A phenylalanine on one of the target's strands lay in the middle of this binding site, with tyrosines and charged side chains around it. The target was a DUF4249 family protein from Ignavibacteria, and the binder was a nanobody of 116 residues. All structures here were generated by a model, and the effects on binding were predicted from them rather than measured.

Target sequence: MKKFLEILLITTMLLFFSLSCREEVIEPNIFVENVNDPVQLNERNSYTFLLNANSFSMDLTVFPFINSSRSRISVTLIDYQAGYAKLTIQDYDNRERYTYFAAEDISLYTDIIDGYIPESVIIRTEDFSGKIKIELRKSL

Starting nanobody: QVQLVESGGGLVQPGGRLRLSCAASGFTSPPSVVQWYRQSPGTERELVAAIVSKYDSTDYGDSVKGRFTISRDNAKTTVYLEMNSLKPEDTATYYCSASWGLKPYWGRGTQVTVSS

Computed backbone of the complex, before any changes:
């Protein structure tokens, strides 16, 4: 029992170390148990939002810790039924530099955000049903 | 090849109205998201309105909410922007944008000028 836990901890630490050196991050699963209870991971140079929604409306503003003017956004949406999710990214001047609407099944959407540091990320849903993952990461 | 053509722009007095159209062609299924953006010289592009999903849910920028209405015809080949109570700050080039979950296609834009 204790040796298995120790091996698991050591393995996890090695994964973090190698990912930090290469700026690769182990992505969380799109698996979220609670309905209408979003999960956020706001880490250095990596922001992840997960939601399992059933007719859910919300408006959330987050300030990621991205220290680069070049980043990658990723969106995955499965089991889409209704409504939509809206993603907005603002710069330091509160200008809306990026907008994306998720309103159908999306296996993987990606895009590069270049020329500004993402100061805030606004995630809004309107009567939304589906399982969505939104990621913003520093890009090499 | 997908093509988007905006029309209906022009010169109008404050308090006036215009109706913009975005005609889409070159696709086998309707886009899941159609948006109107606007841009004035020296500024960034601003989201004006969006019509989203097969249920035509709508979303509006704060500065136009209650004054502008986005709609789509039954064939989903043309999207409209009904612009009421126009103000000088609505002066801009208006662009239509359409996507199928991927990066959007853009039209060439139509000019709207609100001036006495």
């Amino acid at each position: 029992m204790k040796k298995f836990l120790e091996i698991l901890l050591i393995t996890t630490m090695l994964l973090f170390f190698s990912l930090s050196c290469r700026e690769e991050v182990i992505e969380p699963n799109i698996f979220v148990e609670n309905v209408n209870d979003p999960v956020q991971l706001n880490e250095r140079n990596s922001y992840t939002f997960l939601l399992n929604a059933n007719s859910f409306s919300m408006d959330l503003t987050v300030f990621p810790f991205i220290n680069s003017s070049r980043s990658r956004i990723s969106v995955t949406l499965i089991d889409y039924q209704a409504g939509y999710a809206k993603l907005t990214i603002q710069d330091y001047d509160n200008r809306e530099r990026y907008t994306y609407f998720a309103a159908e099944d999306i296996s993987l959407y990606t895009d590069i955000i270049d020329g500004y540091i993402p100061e805030s990320v606004i995630i809004r849903t309107e009567d939304f049903s589906g399982k969505i993952k939104i990621e913003l990461r520093k890009s090499l | 090849q997908v093509q988007l053509v905006e029309s209906g722009g022009g010169l109008v007095q404050p308090g006036g109205r215009l109706r913009l159209s975005c005609a889409a062609s070159g696709f086998t299924s309707p886009p899941s998201v159609v948006q109107w953006y606007r841009q004035s010289p020296g500024t960034e592009r601003e989201l004006v309105a969006a019509i989203v999903s097969k249920y035509d849910s709508t979303d509006y920028g704060d500065s136009v909410k209650g004054r502008f209405t986005i709609s789509r015809d039954n064939a989903k080949t043309t999207v409209y922007l009904e612009m009421n109570s126009l103000k000088p700050e609505d002066t801009a080039t208006y662009y239509c944008s359409a996507s199928w979950g991927l990066k959007p296609y853009w039209g060439r834009g139509t000019q709207v000028t609100v001036s006495s």

Numbering ran sequentially along each chain, without an antibody scheme. At the start, target Phe101 was surrounded by binder Val33 and Gln35 of CDR1 (the first complementarity-determining region), framework Leu47, and Ala50, Val52 and Asp59 of CDR2. Binder Val52, Ser57 and Asp59 lay against target Tyr84, while binder Ser32 and the backbone of Gly101 hydrogen-bonded to Glu104 in a target loop. Each mutant was built on the best design so far and compared with it.

Leu102Ser, in CDR3, was predicted to stabilize the complex. The leucine had only grazed target Tyr109, and the serine brushed both Tyr100 and Tyr109, while binder Asp59 lost its packing against target Tyr84. The contacts did not account for the gain, though a small polar residue may have suited a place where leucine buried little surface. The substitution was kept.

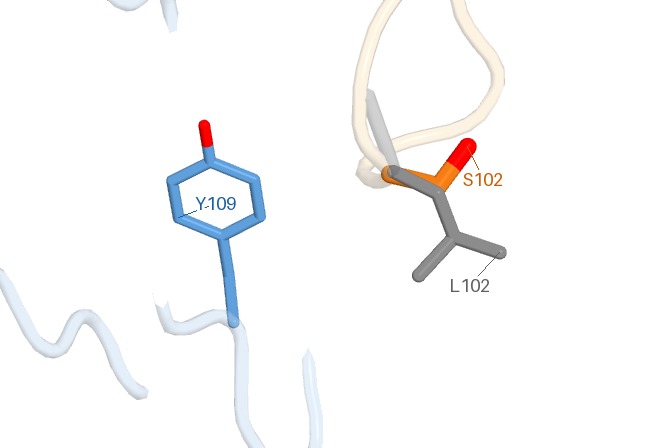
Leu102Ser beside target Tyr109, with the old side chain in gray, the new one in orange and the target in blue. The close-ups each come from a single predicted structure, whose polar contacts are dashed; the text goes by what most predictions agree on, which may be fewer bonds.

For Pro104Val, also in CDR3, the predicted effect was strongly negative. The proline had no steady partner, and the valine scarcely reached target Tyr109. Binder Ser102 gained a hydrogen bond to the backbone of target Leu108, but Gly101 lost its backbone bond to target Tyr100 and Lys103 its salt bridge to target Asp111. Proline restricts the backbone, so its removal may have rearranged this version of the loop. The mutant was dropped.

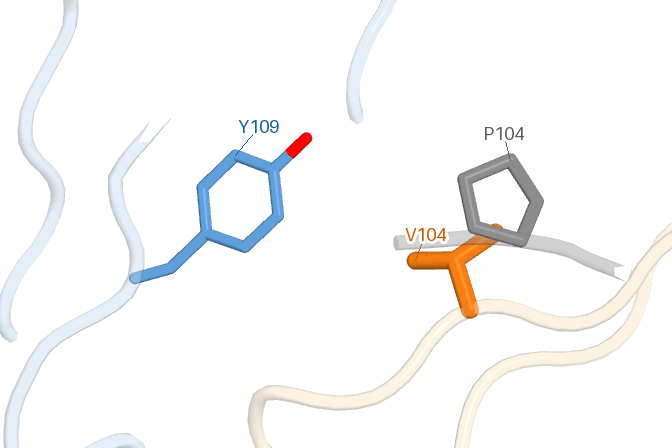
Pro104Val shown with target Tyr109.

Ser32Asp, in CDR1, was predicted to destabilize the complex severely. The serine had touched and hydrogen-bonded to target Glu104, whereas the mutant could not be placed reliably on the target. A hydroxyl can donate a hydrogen bond to glutamate; aspartate would probably have replaced that bond with repulsion between negative charges. Ser32 stayed.

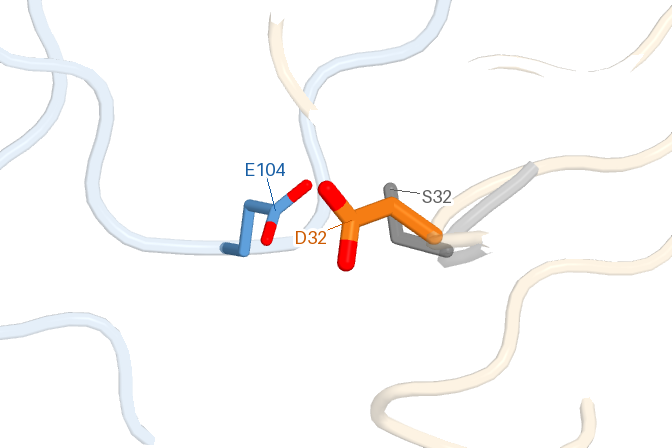
Ser32Asp laid onto the earlier design's pose, next to target Glu104.

Gln35Val, in CDR1, left predicted stability about the same. Both side chains rested against target Phe101, suggesting that this contact did not need the glutamine's amide. The substitution was not adopted.

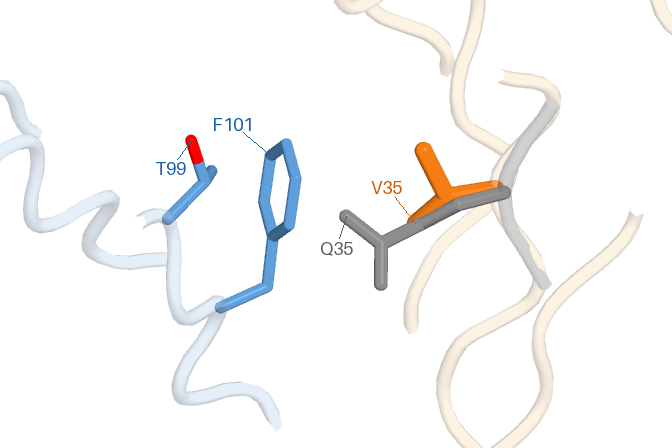
Gln35Val with target Thr99 and Phe101.

Pro30Thr in CDR1 came together with Ser99Gln and Trp100His in CDR3, and the predicted effect was positive. Binder position 30 had no lasting contact either way, and position 100 still only skimmed target Glu104. Unlike the serine, however, Gln99 packed against target Tyr100 and Phe101 and hydrogen-bonded to the Phe101 backbone. Its longer reach and polar tip offered a plausible explanation, although no substitution was isolated.

Elsewhere, binder Val52 traded target Phe101 for Ala103, Lys54 met target Tyr80, and Asp59 regained its packing with target Tyr84. The binder's Gly101 bond to target Tyr100 and its Lys103 salt bridge disappeared, so neither seemed indispensable. All three substitutions were carried forward.

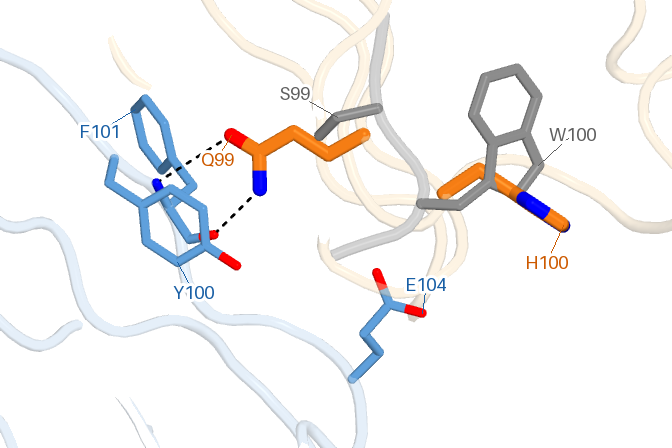
Ser99Gln and Trp100His facing target Tyr100, Phe101 and Glu104.

Pairing Ser32Trp with Gln99Trp had a large negative predicted effect. Ser32 had bonded to target Glu104 and Gln99 to the target backbone, and without them no dependable arrangement of the complex emerged. The bulky rings may have crowded the interface and broken those bonds, but either substitution could have been responsible. Both were discarded.

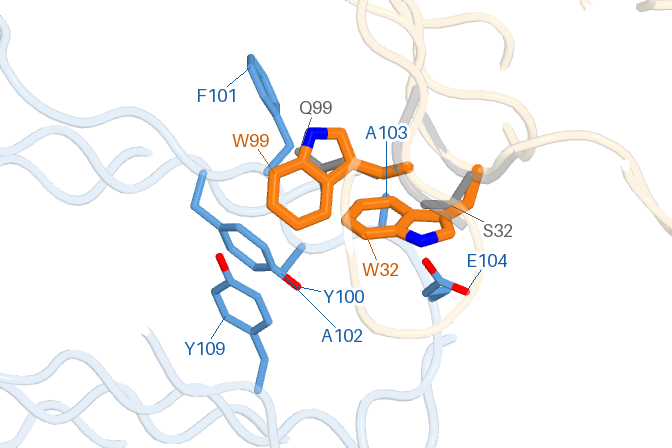
Gln99Trp and Ser32Trp laid onto the earlier design's pose, among target Tyr100, Phe101, Ala102, Ala103, Glu104 and Tyr109.

Gln35Val was tried again, now in the design carrying Gln99, and its predicted effect was neutral. Valine once more took over the contact with target Phe101, with no other contact changing. The best design so far retained glutamine.

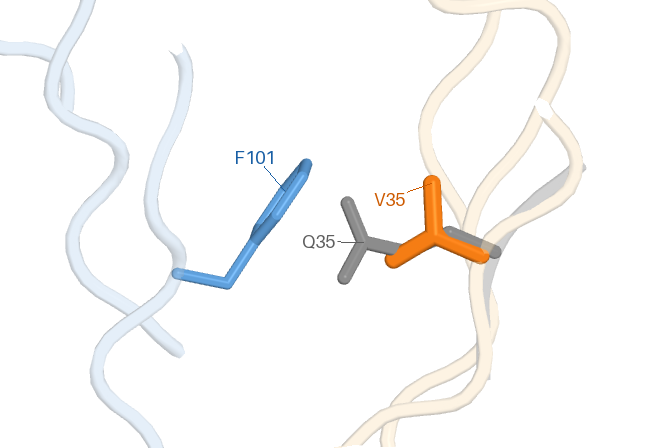
Gln35Val beside target Phe101.

A mutant combining Val52Phe in CDR2 with Gly101Lys and Ser102Gly in CDR3 was predicted to be about as stable as its parent. Phe52 added target Phe101 to its contacts with Tyr84 and Ala103. Both CDR3 positions kept their hydrogen bonds, which ran through the backbone, but Gly102 lacked the packing that serine had by then made with target Ile106 and Tyr109. Binder Ser32 gained target Ala103, while Lys54, Tyr55 and Ser57 lost target Tyr80, Ala82 and Tyr84, respectively. Gains and losses may have cancelled, and nothing was kept.

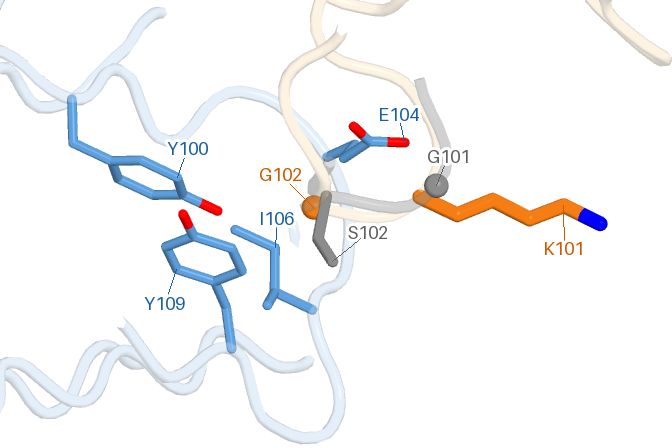
Ser102Gly and Gly101Lys with target Tyr100, Glu104, Ile106 and Tyr109.

Tyr55Gly, in CDR2, made little difference to predicted binding. Removing the ring ended its contact with target Ala82, and binder Ser102 lost a backbone hydrogen bond to target Tyr100. The tyrosine apparently contributed little overall, a reminder that a large side chain can touch a target without anchoring the complex. The design went on unchanged.

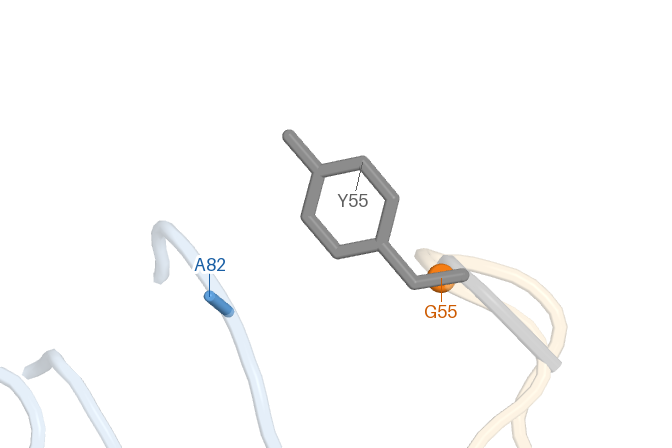
Tyr55Gly next to target Ala82.

Together, Ala50Ser in CDR2 and Gln99Met and Gly101Ser in CDR3 were predicted to destabilize the complex greatly. Ala50 and Gln99 had both lain against target Phe101, and binder Gly101 had bonded to target Glu104; the mutant's placement was too uncertain to assign new contacts. Methionine lacks the amide that could bond to the target backbone, and Ser50 may have put a hydroxyl in a nonpolar spot. These possibilities were not separated, and the mutant was set aside.

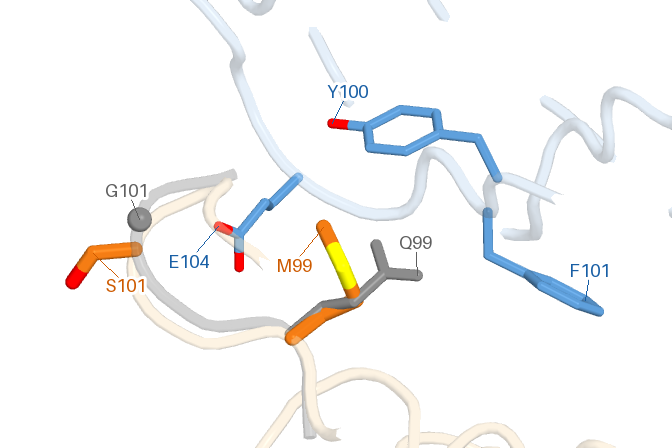
Gln99Met and Gly101Ser near target Tyr100, Phe101 and Glu104.

With Gly101Lys and Pro104Val, predicted stability was essentially unchanged. Binder Lys101 preserved the backbone bond to target Glu104. The proline had by now settled against target Tyr109, whereas valine only brushed Tyr100 and Tyr109. Binder Ser102 lost its backbone bonds to target Tyr100 and Glu104 and its contact with Ile106. Valine was thus tolerated here, perhaps because the surrounding loop had changed, but the pair was not retained.

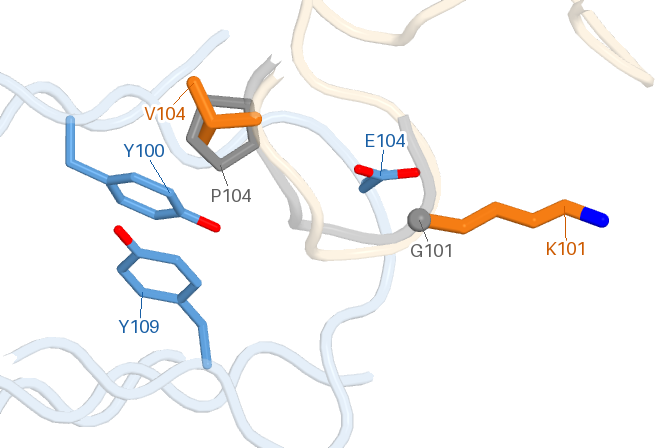
Gly101Lys and Pro104Val with target Tyr100, Glu104 and Tyr109.

Val33Met, Ser57Trp and Gln99Val altered all three CDRs at once, with a strongly negative predicted effect. Val33 and Gln99 had contacted target Phe101, and Ser57 had contacted target Tyr84, but the mutant found no convincing position on the target. The larger residues at 33 and 57 may not have fitted, and a valine side chain at 99 could not supply a hydrogen bond. The cause remained unresolved, and all three were dropped.

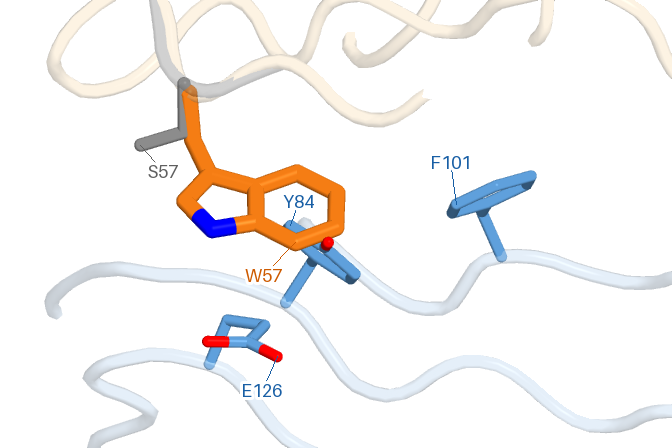
Ser57Trp laid onto the earlier design's pose, with target Tyr84, Phe101 and Glu126.

Gln35Val joined with Pro104Val was predicted to stabilize the complex. Val35 maintained the contact with target Phe101, and Val104 packed against both target Tyr100 and Tyr109, where proline had engaged only Tyr109. Binder Ser102 again gave up its backbone bonds and its packing with target Ile106. Nonpolar contact with the tyrosine rings may have outweighed those losses. Since Gln35Val alone had been neutral on this same design, the gain appeared to need Val104, possibly in cooperation with Val35. This mutant became the best design so far.

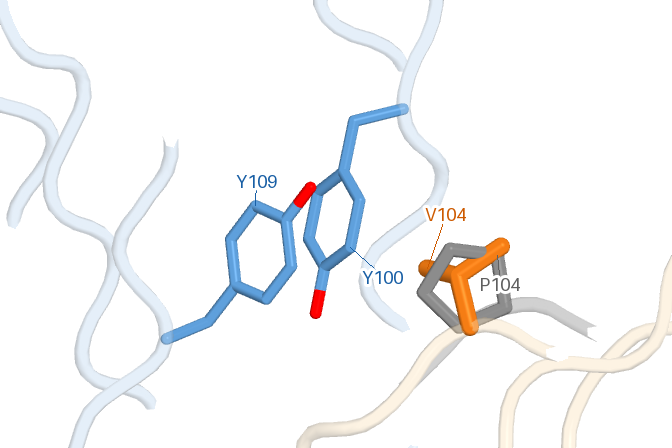
Pro104Val alongside target Tyr100 and Tyr109.

The predicted effect of Val33Ile, Ser53Leu and His100Arg, one in each CDR, was sharply negative. Yet Ile33 reached target Ala103 as well as Phe101, Arg100 formed a salt bridge with target Glu104, and position 53 remained without a steady contact. Binder Tyr55 also gained target Tyr80 and a bond to the Gln81 backbone. Against this, binder Lys54, Gln99 and Val104 lost their packing with target Tyr80, Phe101 and Tyr100, respectively. Those aromatic contacts may have mattered more than the additions, and the mutant was rejected.

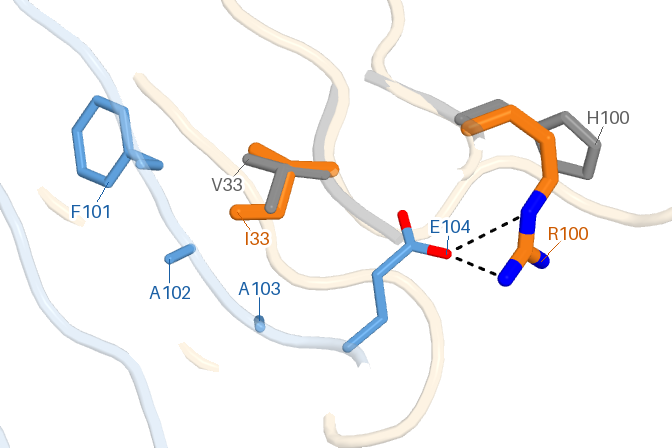
Val33Ile and His100Arg with target Phe101, Ala102, Ala103 and Glu104.

Asp59Trp, in CDR2, was predicted to destabilize the complex by a wide margin. The aspartate had formed salt bridges with target Lys86 and Arg124 and a hydrogen bond to Tyr84. Tryptophan lay against target Tyr84, Lys86 and Phe101 but made none of those polar interactions. This single substitution suggested that the basic patch needed a complementary charge more than a larger surface. Asp59 was retained.

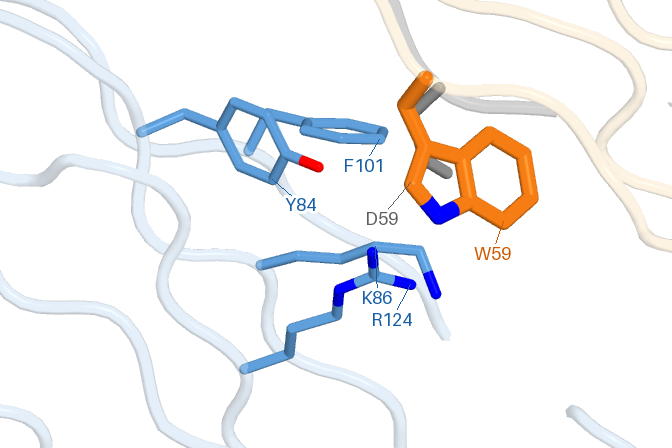
Asp59Trp among target Tyr84, Lys86, Phe101 and Arg124.

Combining Val52Phe, Gln99Ser and Ser102Gly gave a negative predicted effect. Phe52 again added contact with target Phe101, position 102 touched the target only lightly before and after, and binder Lys54 exchanged target Tyr80 for a bond to the Gln81 backbone. Ser99 merely grazed target Phe101 and Glu104, losing the glutamine's packing and hydrogen bond. That loss was the likeliest cause, though unproven, because the other two substitutions had appeared in a neutral mutant. None was kept.

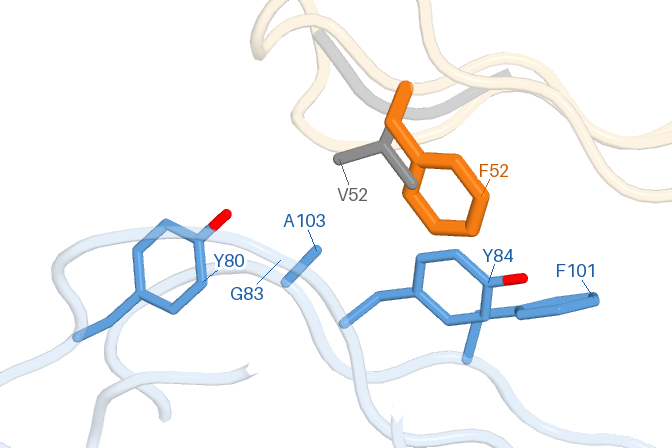
Val52Phe with target Tyr80, Gly83, Tyr84, Phe101 and Ala103.

The best design overall carried Pro30Thr, Gln35Val, Ser99Gln, Trp100His, Leu102Ser and Pro104Val. It was predicted to form a far more stable complex than the starting nanobody, and its interface was modelled with confidence.

Final nanobody: QVQLVESGGGLVQPGGRLRLSCAASGFTSTPSVVVWYRQSPGTERELVAAIVSKYDSTDYGDSVKGRFTISRDNAKTTVYLEMNSLKPEDTATYYCSAQHGSKVYWGRGTQVTVSS

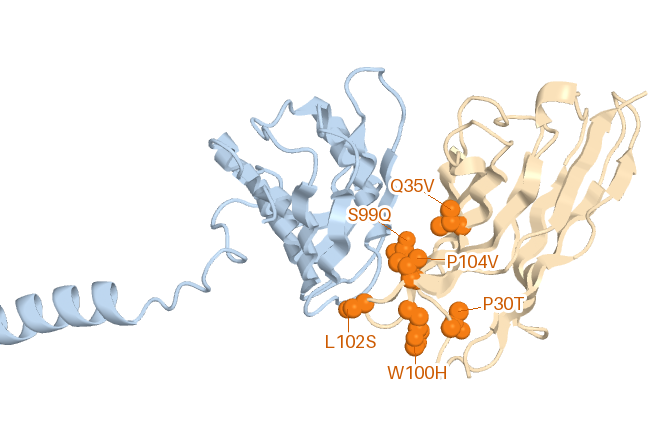
The whole final complex, with the target in pale blue, the binder in pale orange and the side chains that differ from the start as orange spheres.

The predictions favored a binder that enclosed target Phe101 with modest nonpolar side chains: Val33, Val35, Leu47 and Ala50. Around that core they favored matched polar partners, namely a small hydrogen-bond donor at 32 for target Glu104, an acid at 59 for target Lys86 and Arg124, and glutamine at 99 to reach the Phe101 backbone. Every mutant that replaced Gln99 fared worse, though each carried other substitutions. Binder Val104 against target Tyr100 and Tyr109 helped only in the design with Val35 and the revised CDR3. Binder Val52 and Ser57 against target Tyr84, Lys54 against target Tyr80, the Gly101 backbone bond to target Glu104, and a salt bridge from framework Glu44 to target Arg97 rounded out the modelled interface.

The predictions disfavored an acid at binder position 32, an aromatic ring in place of the charge at 59, and combinations that put bulkier residues at 32, 33 or 57. They rewarded close packing on the target's aromatic rings when the surrounding side-chain bonds to Glu104, Lys86 and Arg124 stayed intact.